Student: The target is the thioredoxin domain of Arabidopsis thaliana protein disulfide isomerase-like 1-5.

Target sequence: LQEDRPEQQSEAETVSKAQRIVLELNGDYTKRVIDGNEFVMVLGYAPWCARSAELMPRFAEAATALKEIGSSVLMAKIDGDRYSKIASELEIKGFPTLLLFVNGTSLTYNGGSSAEDIVIWVQKKTG

Starting antibody Fv, heavy chain (HC) and light chain (LC), each numbered sequentially: VH: QITLKESGPTLVKPTQTLTLTCTVSGFSLTEYTVHWIRQPPGKALEWLGVISSSGPAYYNAAFMSRLTITKDNSKNQVVLTMNNMDPVDTATYYCARLSYEILALDYWGQGTLVTVSS VL: DIQMTQSPSSLSASVGDRVTITCKASQDISKYLAWYQQKPGKAPKLLIYDASTRFTGVPDRFSGSGYGTDFTFTISSLQPEDIATYFCQQYMDFPWTFGQGTKLEIK

This is the structural model for those sequences.
């Protein structure tokens, strides 16, 4: 029996909770998720990439904010280095890359890196 | 005991191809990324490229036309191949590993000096 | 490519002195800056990562600060064994790039 119980909620714990609502994709599962949902936002990342590491917490915060306002968008991420074949098929050409799939057809996000920037853009495209 | 050790020729003639092997111990190439960096005598370090734990390699554009990095996970070896060597390529060549937890090069090999001359 | 400009290129200080080295990035690199110590004939050793976090086993006299484009490395009380060249390095974007180094000597 193993338990890790945080003593107090912290900023790190808040970010960790937000990261749990972001779906981690793999090569075989990715196509089914994208094709099976009206709106899927995908963060293509690499675990060694500092820009990806900088964006990941803000993407998770955006996911939390979108869920709280009732957005239907599915927020997901994929390790594009590990799953390089599917990343190439999705046109993830560098890291990080943010794509919104609308019924399977992608739109590239070129906005700012804050959670607010992401939320505003996603709402415009999905709402 | 995390170690990296570079091996290969120490003298290469201009136009020849350099092949260096980085042999690692104490960690798995399936879990860590290995980078190649060189230091010309008396000059700043230059990043050459990386082979990721997942297999893709990424290169400094200044060298990518003549640089290849490969690995064999089971042999604990990362191989650098650089074509068309020139005297300006004389440098100490290092391999180093990246820790995904800190995203910095935490362990380096001792380096090997490669001299390119006629 | 992100250029790293380090200053000074060399300095001479006495044992016990406070030593400060700066590093400027040509564009925003957030916290993704490392400092290395390199003694003659040896590989660089990581001292500081994420601009201000000491690597395991690094003495408290070594510290770093900064964010974005301007970074500072400090040795609070110089020791004889600190004779080395010190480099900054950004790891925000490929190609990763290094400062030209600061050669530190004891007077």
């Amino acid at each position: 029996l193993q338990e890790d119980r945080p003593e107090q909620q912290s900023e790190a714990e808040t970010v960790s909770k937000a990261q749990r609502i972001v779906l981690e994709l793999n090569g075989d599962y990715t196509k089914r998720v994208i094709d099976g949902n009206e709106f899927v936002m995908v963060l293509g990342y690499a675990p060694w990439c500092a820009r990806s590491a900088e964006l990941m917490p803000r993407f998770a915060e955006a996911a939390t904010a979108l869920k709280e306002i009732g957005s239907s968008v599915l927020m997901a991420k994929i390790d594009g280095d590990r799953y390089s074949k599917i990343a190439s098929e999705l046109e993830i050409k560098g890291f990080p890359t943010l794509l919104l799939f609308v019924n399977g057809t992608s739109l590239t996000y070129n906005g700012g890196s804050s959670a607010e920037d992401i939320v505003i853009w996603v709402q415009k495209k999905t709402g | 005991q995390i170690t990296l050790k570079e091996s290969g020729p120490t003298l290469v003639k201009p136009t020849q191809t350099l092949t260096l092997t980085c042999t690692v111990s104490g960690f798995s190439l399936t879990e860590y990324t290995v980078h190649w960096i060189r230091q010309p005598p008396g000059k700043a370090l230059e990043w050459l490229g990386v082979i990721s734990s997942s297999g893709p390699a990424y290169y400094n554009a200044a060298f990518m036309s003549r640089l290849t990095i490969t690995k064999d996970n089971s042999k604990n070896q990362v191989v650098l191949t650089m074509n068309n060597m020139d005297p300006v390529d004389t440098a100490t060549y290092y391999c180093a590993r990246l820790s995904y937890e800190i995203l910095a090069l935490d362990y380096w090999g001792q380096g090997t000096l490669v001299t390119v001359s006629s | 490519d992100i250029q790293m400009t380090q200053s000074p290129s060399s300095l001479s200080a006495s044992v016990g002195d406070r030593v400060t080295i700066t590093c400027k990035a040509s564009q925003d690199i957030s916290k993704y800056l490392a400092w290395y110590q390199q003694k003659p004939g040896k590989a660089p050793k990581l001292l500081i990562y994420d601009a201000s976090t000491r690597f395991t086993g690094v003495p408290d006299r070594f510290s770093g600060s900064g964010y974005g484009t301007d970074f500072t490395f400090t040795i609070s009380s110089l020791q004889p064994e600190d004779i080395a060249t010190y480099f900054c390095q950004q790891y925000m974007d490929f190609p990763w790039t290094f400062g030209q180094g600061t050669k530190l000597e004891i007077k």

Tutor: All structures and binding outcomes here are computed predictions, not measurements.

Student: The first variant changes S to Y at HC position 54 and M to F at LC position 92. The serine lies against target D81 and R82, the methionine against target R51. Is this tolerated without loss of affinity?

Tutor: Yes, and predicted affinity even improves. Both rings keep those partners, and LC F92 adds a backbone-to-backbone hydrogen bond with target R51, although HC P56 and Y100 lose some contact. Broader surfaces against the arginines may help, but neither mutation can be credited alone. This becomes the parent sequence.

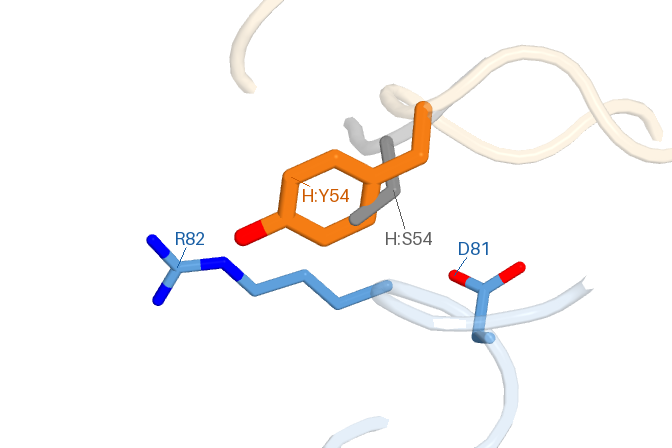
S to Y at HC position 54, with the old side chain gray, the new one orange, and target D81 and R82 blue. Dashes in these pictures mark polar contacts in a single prediction; only those that persist from model to model count as bonds in the text.

Student: Next come Y to Q at HC position 54, which touches target D81 and R82, and L to Y at HC position 98, which touches target W48. Does this weaken or strengthen the association?

Tutor: It weakens the predicted association. No reliable pose emerges, so the cause is unclear.

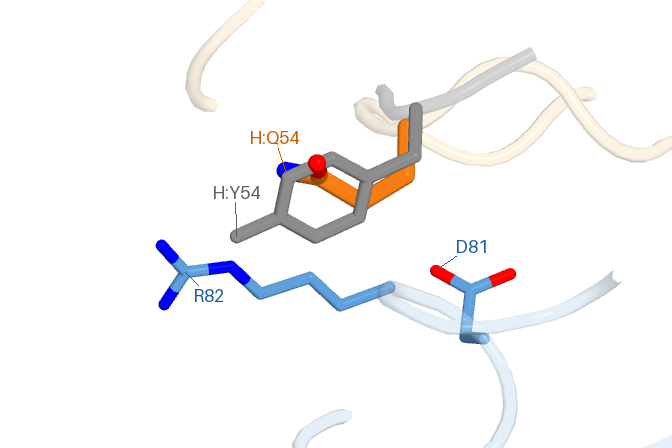
Y to Q at HC position 54, beside target D81 and R82.

Student: Characterise the binding outcome of L to Y at HC position 103, where leucine rests on target W48 and A50.

Tutor: Predicted binding is impaired. Tyrosine reaches further, adding target C49 and A53 and a hydrogen bond to the P47 backbone. However, LC S30 and Y32 lose contacts with target E54, and HC Y58 leaves target F95. The larger ring seems to shift the binder, gaining local contacts at a cost elsewhere.

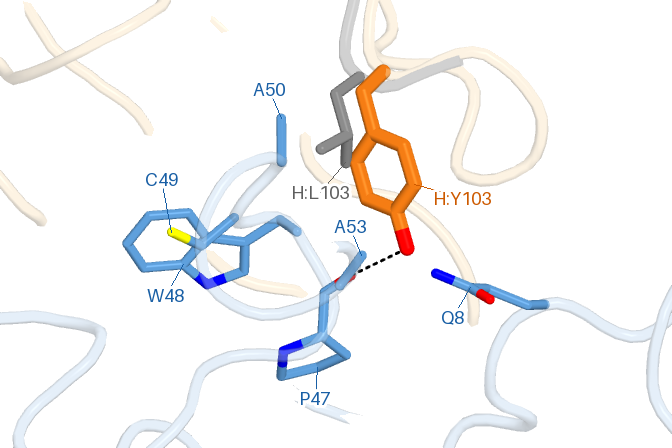
L to Y at HC position 103 near target P47, W48, C49, A50 and A53, with the old binder overlaid on the new pose.

Student: HC Y58 touches target W48 and F95 and hydrogen bonds to D81. Is the effect of Y to I at position 58 positive, negative, or null?

Tutor: Strongly negative for predicted affinity, with no dependable pose. Isoleucine has neither the ring nor the hydroxyl, so it probably cannot serve this mixed aromatic and acidic patch.

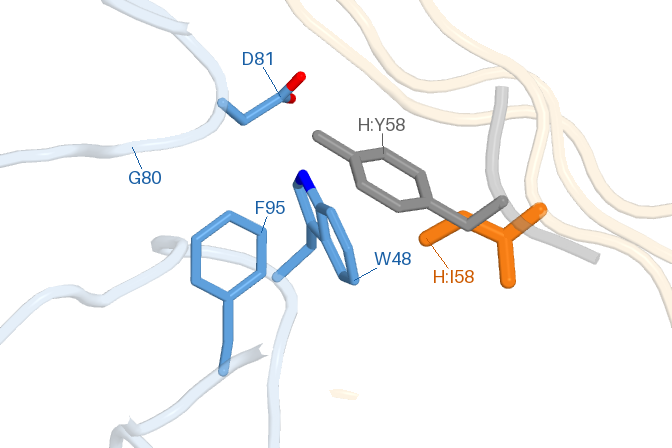
Y to I at HC position 58, near target W48, D81 and F95.

Student: LC S30 and Y32 both hydrogen bond to target E54, and the tyrosine also leans on target A50 and E54. Describe the change in affinity from S to R at position 30 with Y to Q at position 32.

Tutor: Predicted affinity falls sharply, and the pose is uncertain. Arginine near glutamate might look attractive, but replacing both partners of target E54 may destroy a close fit.

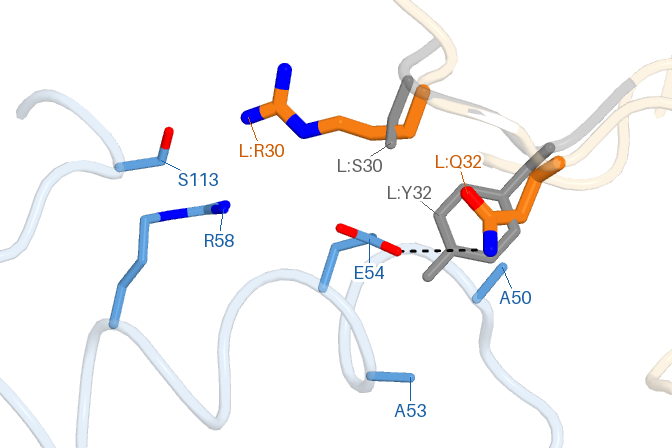
S to R at LC position 30 and Y to Q at LC position 32, near target A50, A53 and E54.

Student: HC Y58 contacts target W48, D81 and F95, while HC L103 contacts target W48 and A50. Are Y to N at position 58 and L to T at position 103 tolerated together?

Tutor: No, much of the predicted affinity is lost. There is no trustworthy pose, but two smaller, more polar residues would plausibly leave target W48 poorly covered.

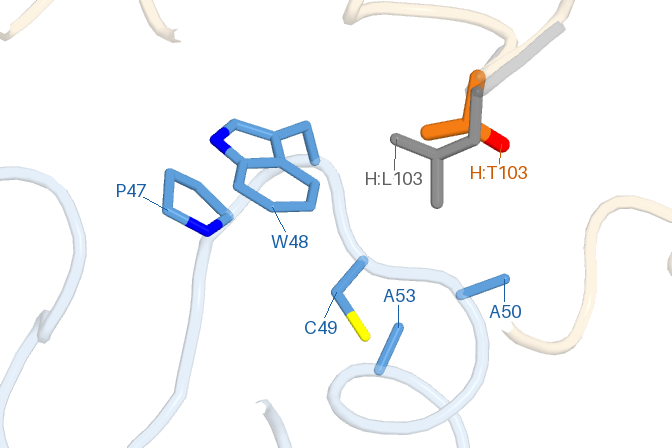
L to T at HC position 103 near target W48 and A50, with the variant overlaid on the parent's pose.

Student: HC P56 only grazes target D81 and S84. Does P to N at position 56 weaken or strengthen the association?

Tutor: It greatly strengthens the predicted association. Asparagine hydrogen bonds to both the backbone and the side chain of target D81, and HC Y100 regains target P47. Proline cannot donate hydrogen bonds, so the amide probably uses partners that were already within reach. This variant is now the parent sequence.

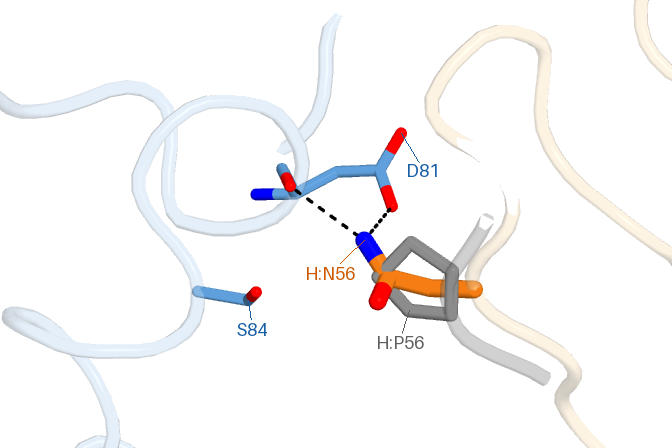
P to N at HC position 56, beside target D81 and S84.

Student: Characterise the outcome of L to E at HC position 103, replacing the leucine against target W48 and A50.

Tutor: Predicted binding is severely impaired. Glutamate merely brushes target P47, HC T33 and L98 come away from target W48, and HC Y100 loses target P47. A charge is probably costly on this nonpolar surface.

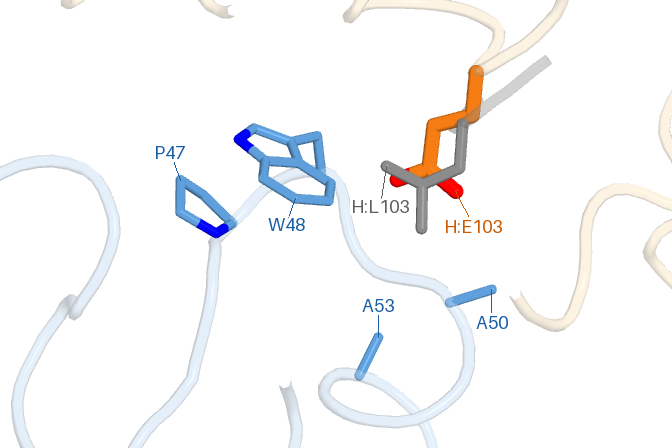
L to E at HC position 103, near target P47, W48 and A50.

Student: Take T to F at HC position 33 with Y to I at HC position 58. Both old residues touch target W48, and the tyrosine also meets target D81 and F95. Is the effect positive, negative, or null?

Tutor: Strongly negative in the prediction, without a settled pose. The isoleucine is already damaging alone, so we learn only that phenylalanine does not rescue it.

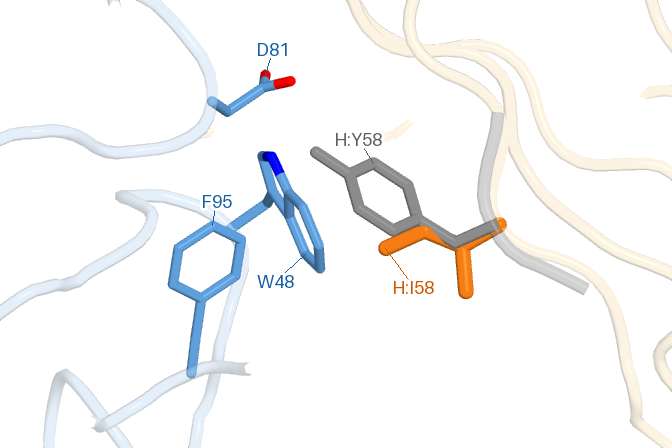
Y to I at HC position 58, with target W48, D81 and F95.

Student: HC S52 hydrogen bonds to target D81, and LC Y91 hardly reaches target A50. How does affinity change with S to I at HC position 52 and Y to M at LC position 91?

Tutor: Predicted affinity falls steeply, and the binder cannot be placed reliably. Replacing a hydroxyl with a branched hydrocarbon beside aspartate is a plausible cause, though the LC mutation may contribute.

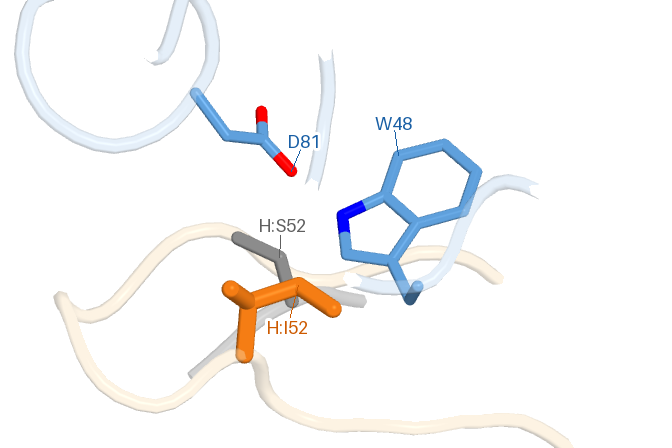
S to I at HC position 52, near target W48 and D81.

Student: LC F92 lies against target R51 and E54 and shares a backbone hydrogen bond with that arginine. Is F to W at position 92 tolerated?

Tutor: Yes, with predicted affinity about unchanged. Tryptophan touches both residues but loses the hydrogen bond, for which its larger surface perhaps compensates. The parent sequence keeps phenylalanine.

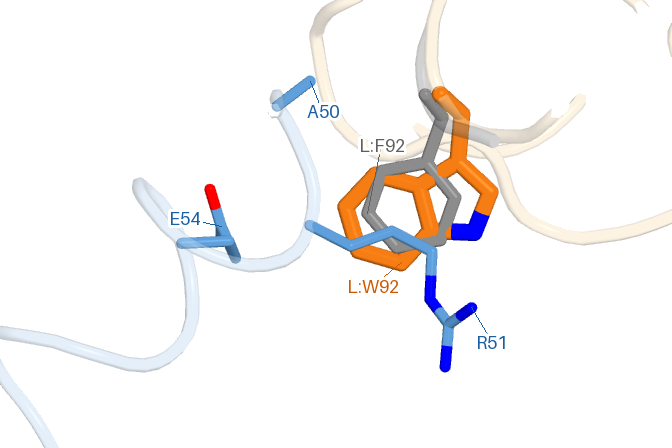
F to W at LC position 92, near target A50, R51 and E54.

Student: HC T33 and LC F94 both touch target W48. Does T to L at HC position 33 with F to K at LC position 94 weaken or strengthen the association?

Tutor: It strengthens the modelled association, and both mutations enter the parent sequence. Leucine sits against target W48, while lysine makes no lasting target contact. HC Y58 gains packing against target D81, though HC L98 eases off target W48 and HC L103 off target A50. Leucine may suit the indole ring better than threonine does, but the two mutations' effects cannot be separated.

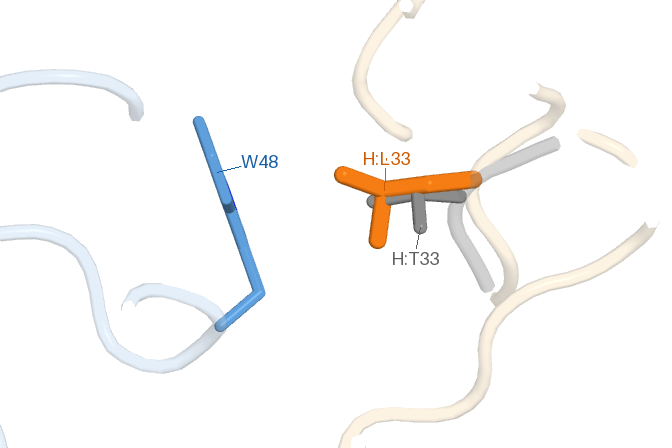
T to L at HC position 33, beside target W48.

Student: HC L98 now only skims target W48, while LC F92 still meets target R51 and E54. Characterise the outcome of L to N at HC position 98 with F to L at LC position 92.

Tutor: Predicted binding is essentially unchanged, so the parent sequence stays. Asparagine finds no stable partner. The new leucine touches target A50 and R51 and keeps the backbone hydrogen bond, and HC L103 regains target A50. This suggests that LC position 92 does not strictly need a ring.

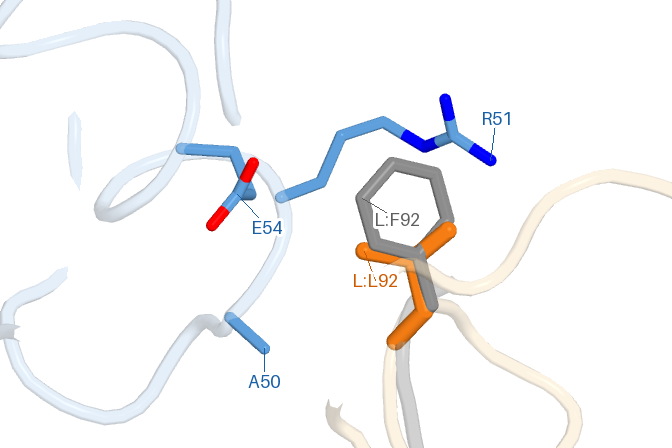
F to L at LC position 92, near target A50, R51 and E54.

Student: HC L33 rests on target W48, and LC S30 hydrogen bonds to target E54. Is the effect of L to F at HC position 33 with S to Y at LC position 30 positive, negative, or null?

Tutor: Strongly negative for predicted affinity. Each ring touches its predecessor's partner, but the hydrogen bond from LC position 30 disappears. That loss or crowding by either ring could be responsible; the contacts do not settle it.

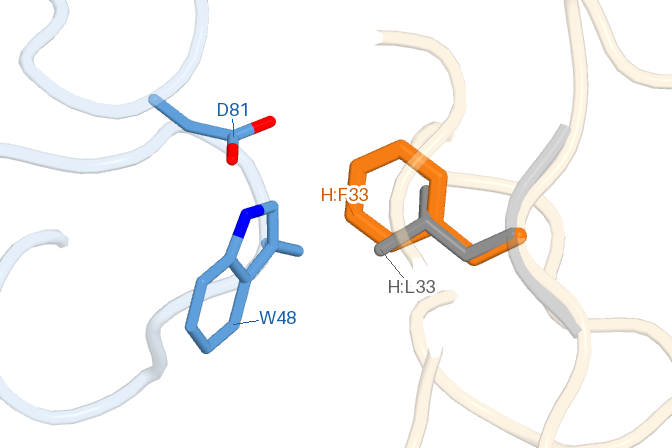
L to F at HC position 33 near target W48 and D81, with the old binder overlaid on the new pose.

Student: HC Y54 contacts target D81 and R82, and HC Y58 spans target W48, D81 and F95. Describe the change in affinity from Y to H at position 54 with Y to I at position 58.

Tutor: Predicted affinity falls a long way. Histidine keeps both partners, but isoleucine retains only target W48, and HC N56 loses a hydrogen bond to target S84. The likelier cause is the isoleucine, given its effect alone.

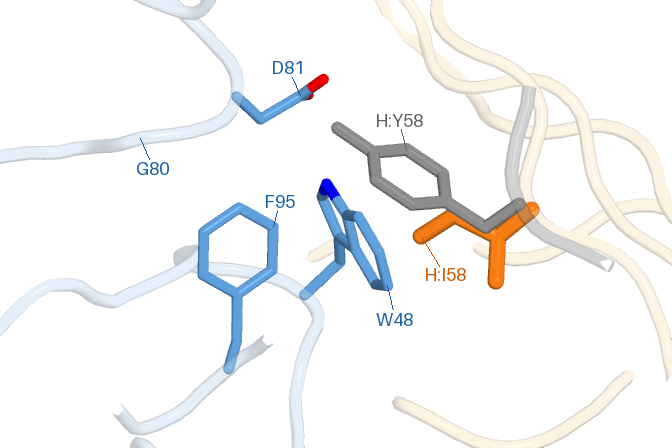
Y to I at HC position 58, among target W48, G80, D81 and F95.

Student: Consider Y to H at HC position 58, which has those same three partners, with L to F at HC position 98, which scarcely meets target W48. Is this tolerated?

Tutor: No, predicted affinity drops heavily. Histidine keeps target W48 and the hydrogen bond to D81, and HC F98 and LC W96 gain contact with target W48. Yet histidine lacks tyrosine's packing against target D81 and F95, and HC N56 loses its bond to target S84. Tyrosine's full reach may matter, although the phenylalanine could also be at fault.

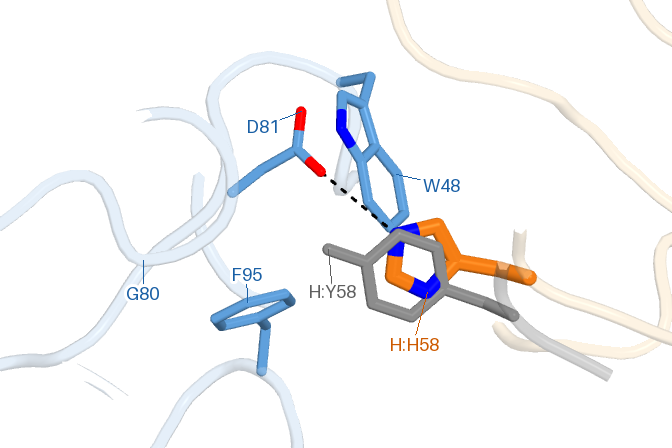
Y to H at HC position 58, among target W48, G80, D81 and F95.

Student: Which design ranks best overall?

Tutor: The one with T to L at position 33, S to Y at position 54 and P to N at position 56 in HC, plus M to F at position 92 and F to K at position 94 in LC. Its predicted binding is far better than the starting design's, and its interface is confidently modelled.

Its sequence: VH: QITLKESGPTLVKPTQTLTLTCTVSGFSLTEYLVHWIRQPPGKALEWLGVISSYGNAYYNAAFMSRLTITKDNSKNQVVLTMNNMDPVDTATYYCARLSYEILALDYWGQGTLVTVSS VL: DIQMTQSPSSLSASVGDRVTITCKASQDISKYLAWYQQKPGKAPKLLIYDASTRFTGVPDRFSGSGYGTDFTFTISSLQPEDIATYFCQQYFDKPWTFGQGTKLEIK

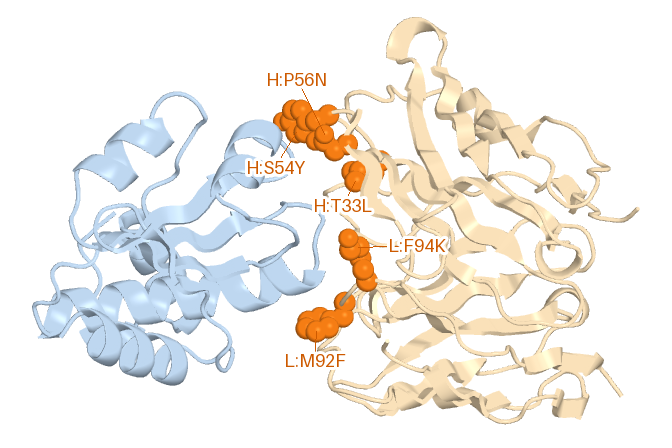
The final complex, with the target pale blue, the binder pale orange, and side chains that differ from the start as orange spheres.

Student: What does this target want from a binder?

Tutor: Around target D81, the predictions favor hydrogen bond donors: HC S52, N56 and Y58. The asparagine gives the clearest gain from a single mutation. The tyrosine also bridges to target W48 and F95, and every variant replacing it fares far worse. HC Y54 lies alongside, against target D81 and R82.

Around target W48, they favor nonpolar surfaces of fitting size, supplied by HC L33, Y100 and L103. On the target helix, they favor LC S30 and Y32 hydrogen bonding to target E54, LC D93 forming a salt bridge with target R51, and a hydrophobic residue at LC position 92, where F, W and L all appear acceptable.

They disfavor glutamate or tyrosine at HC position 103, and variants that put bulky residues in place of HC S52 or LC S30, though those serines change only alongside other mutations. Extra contacts at one position are not expected to help if they pull the binder off its other partners.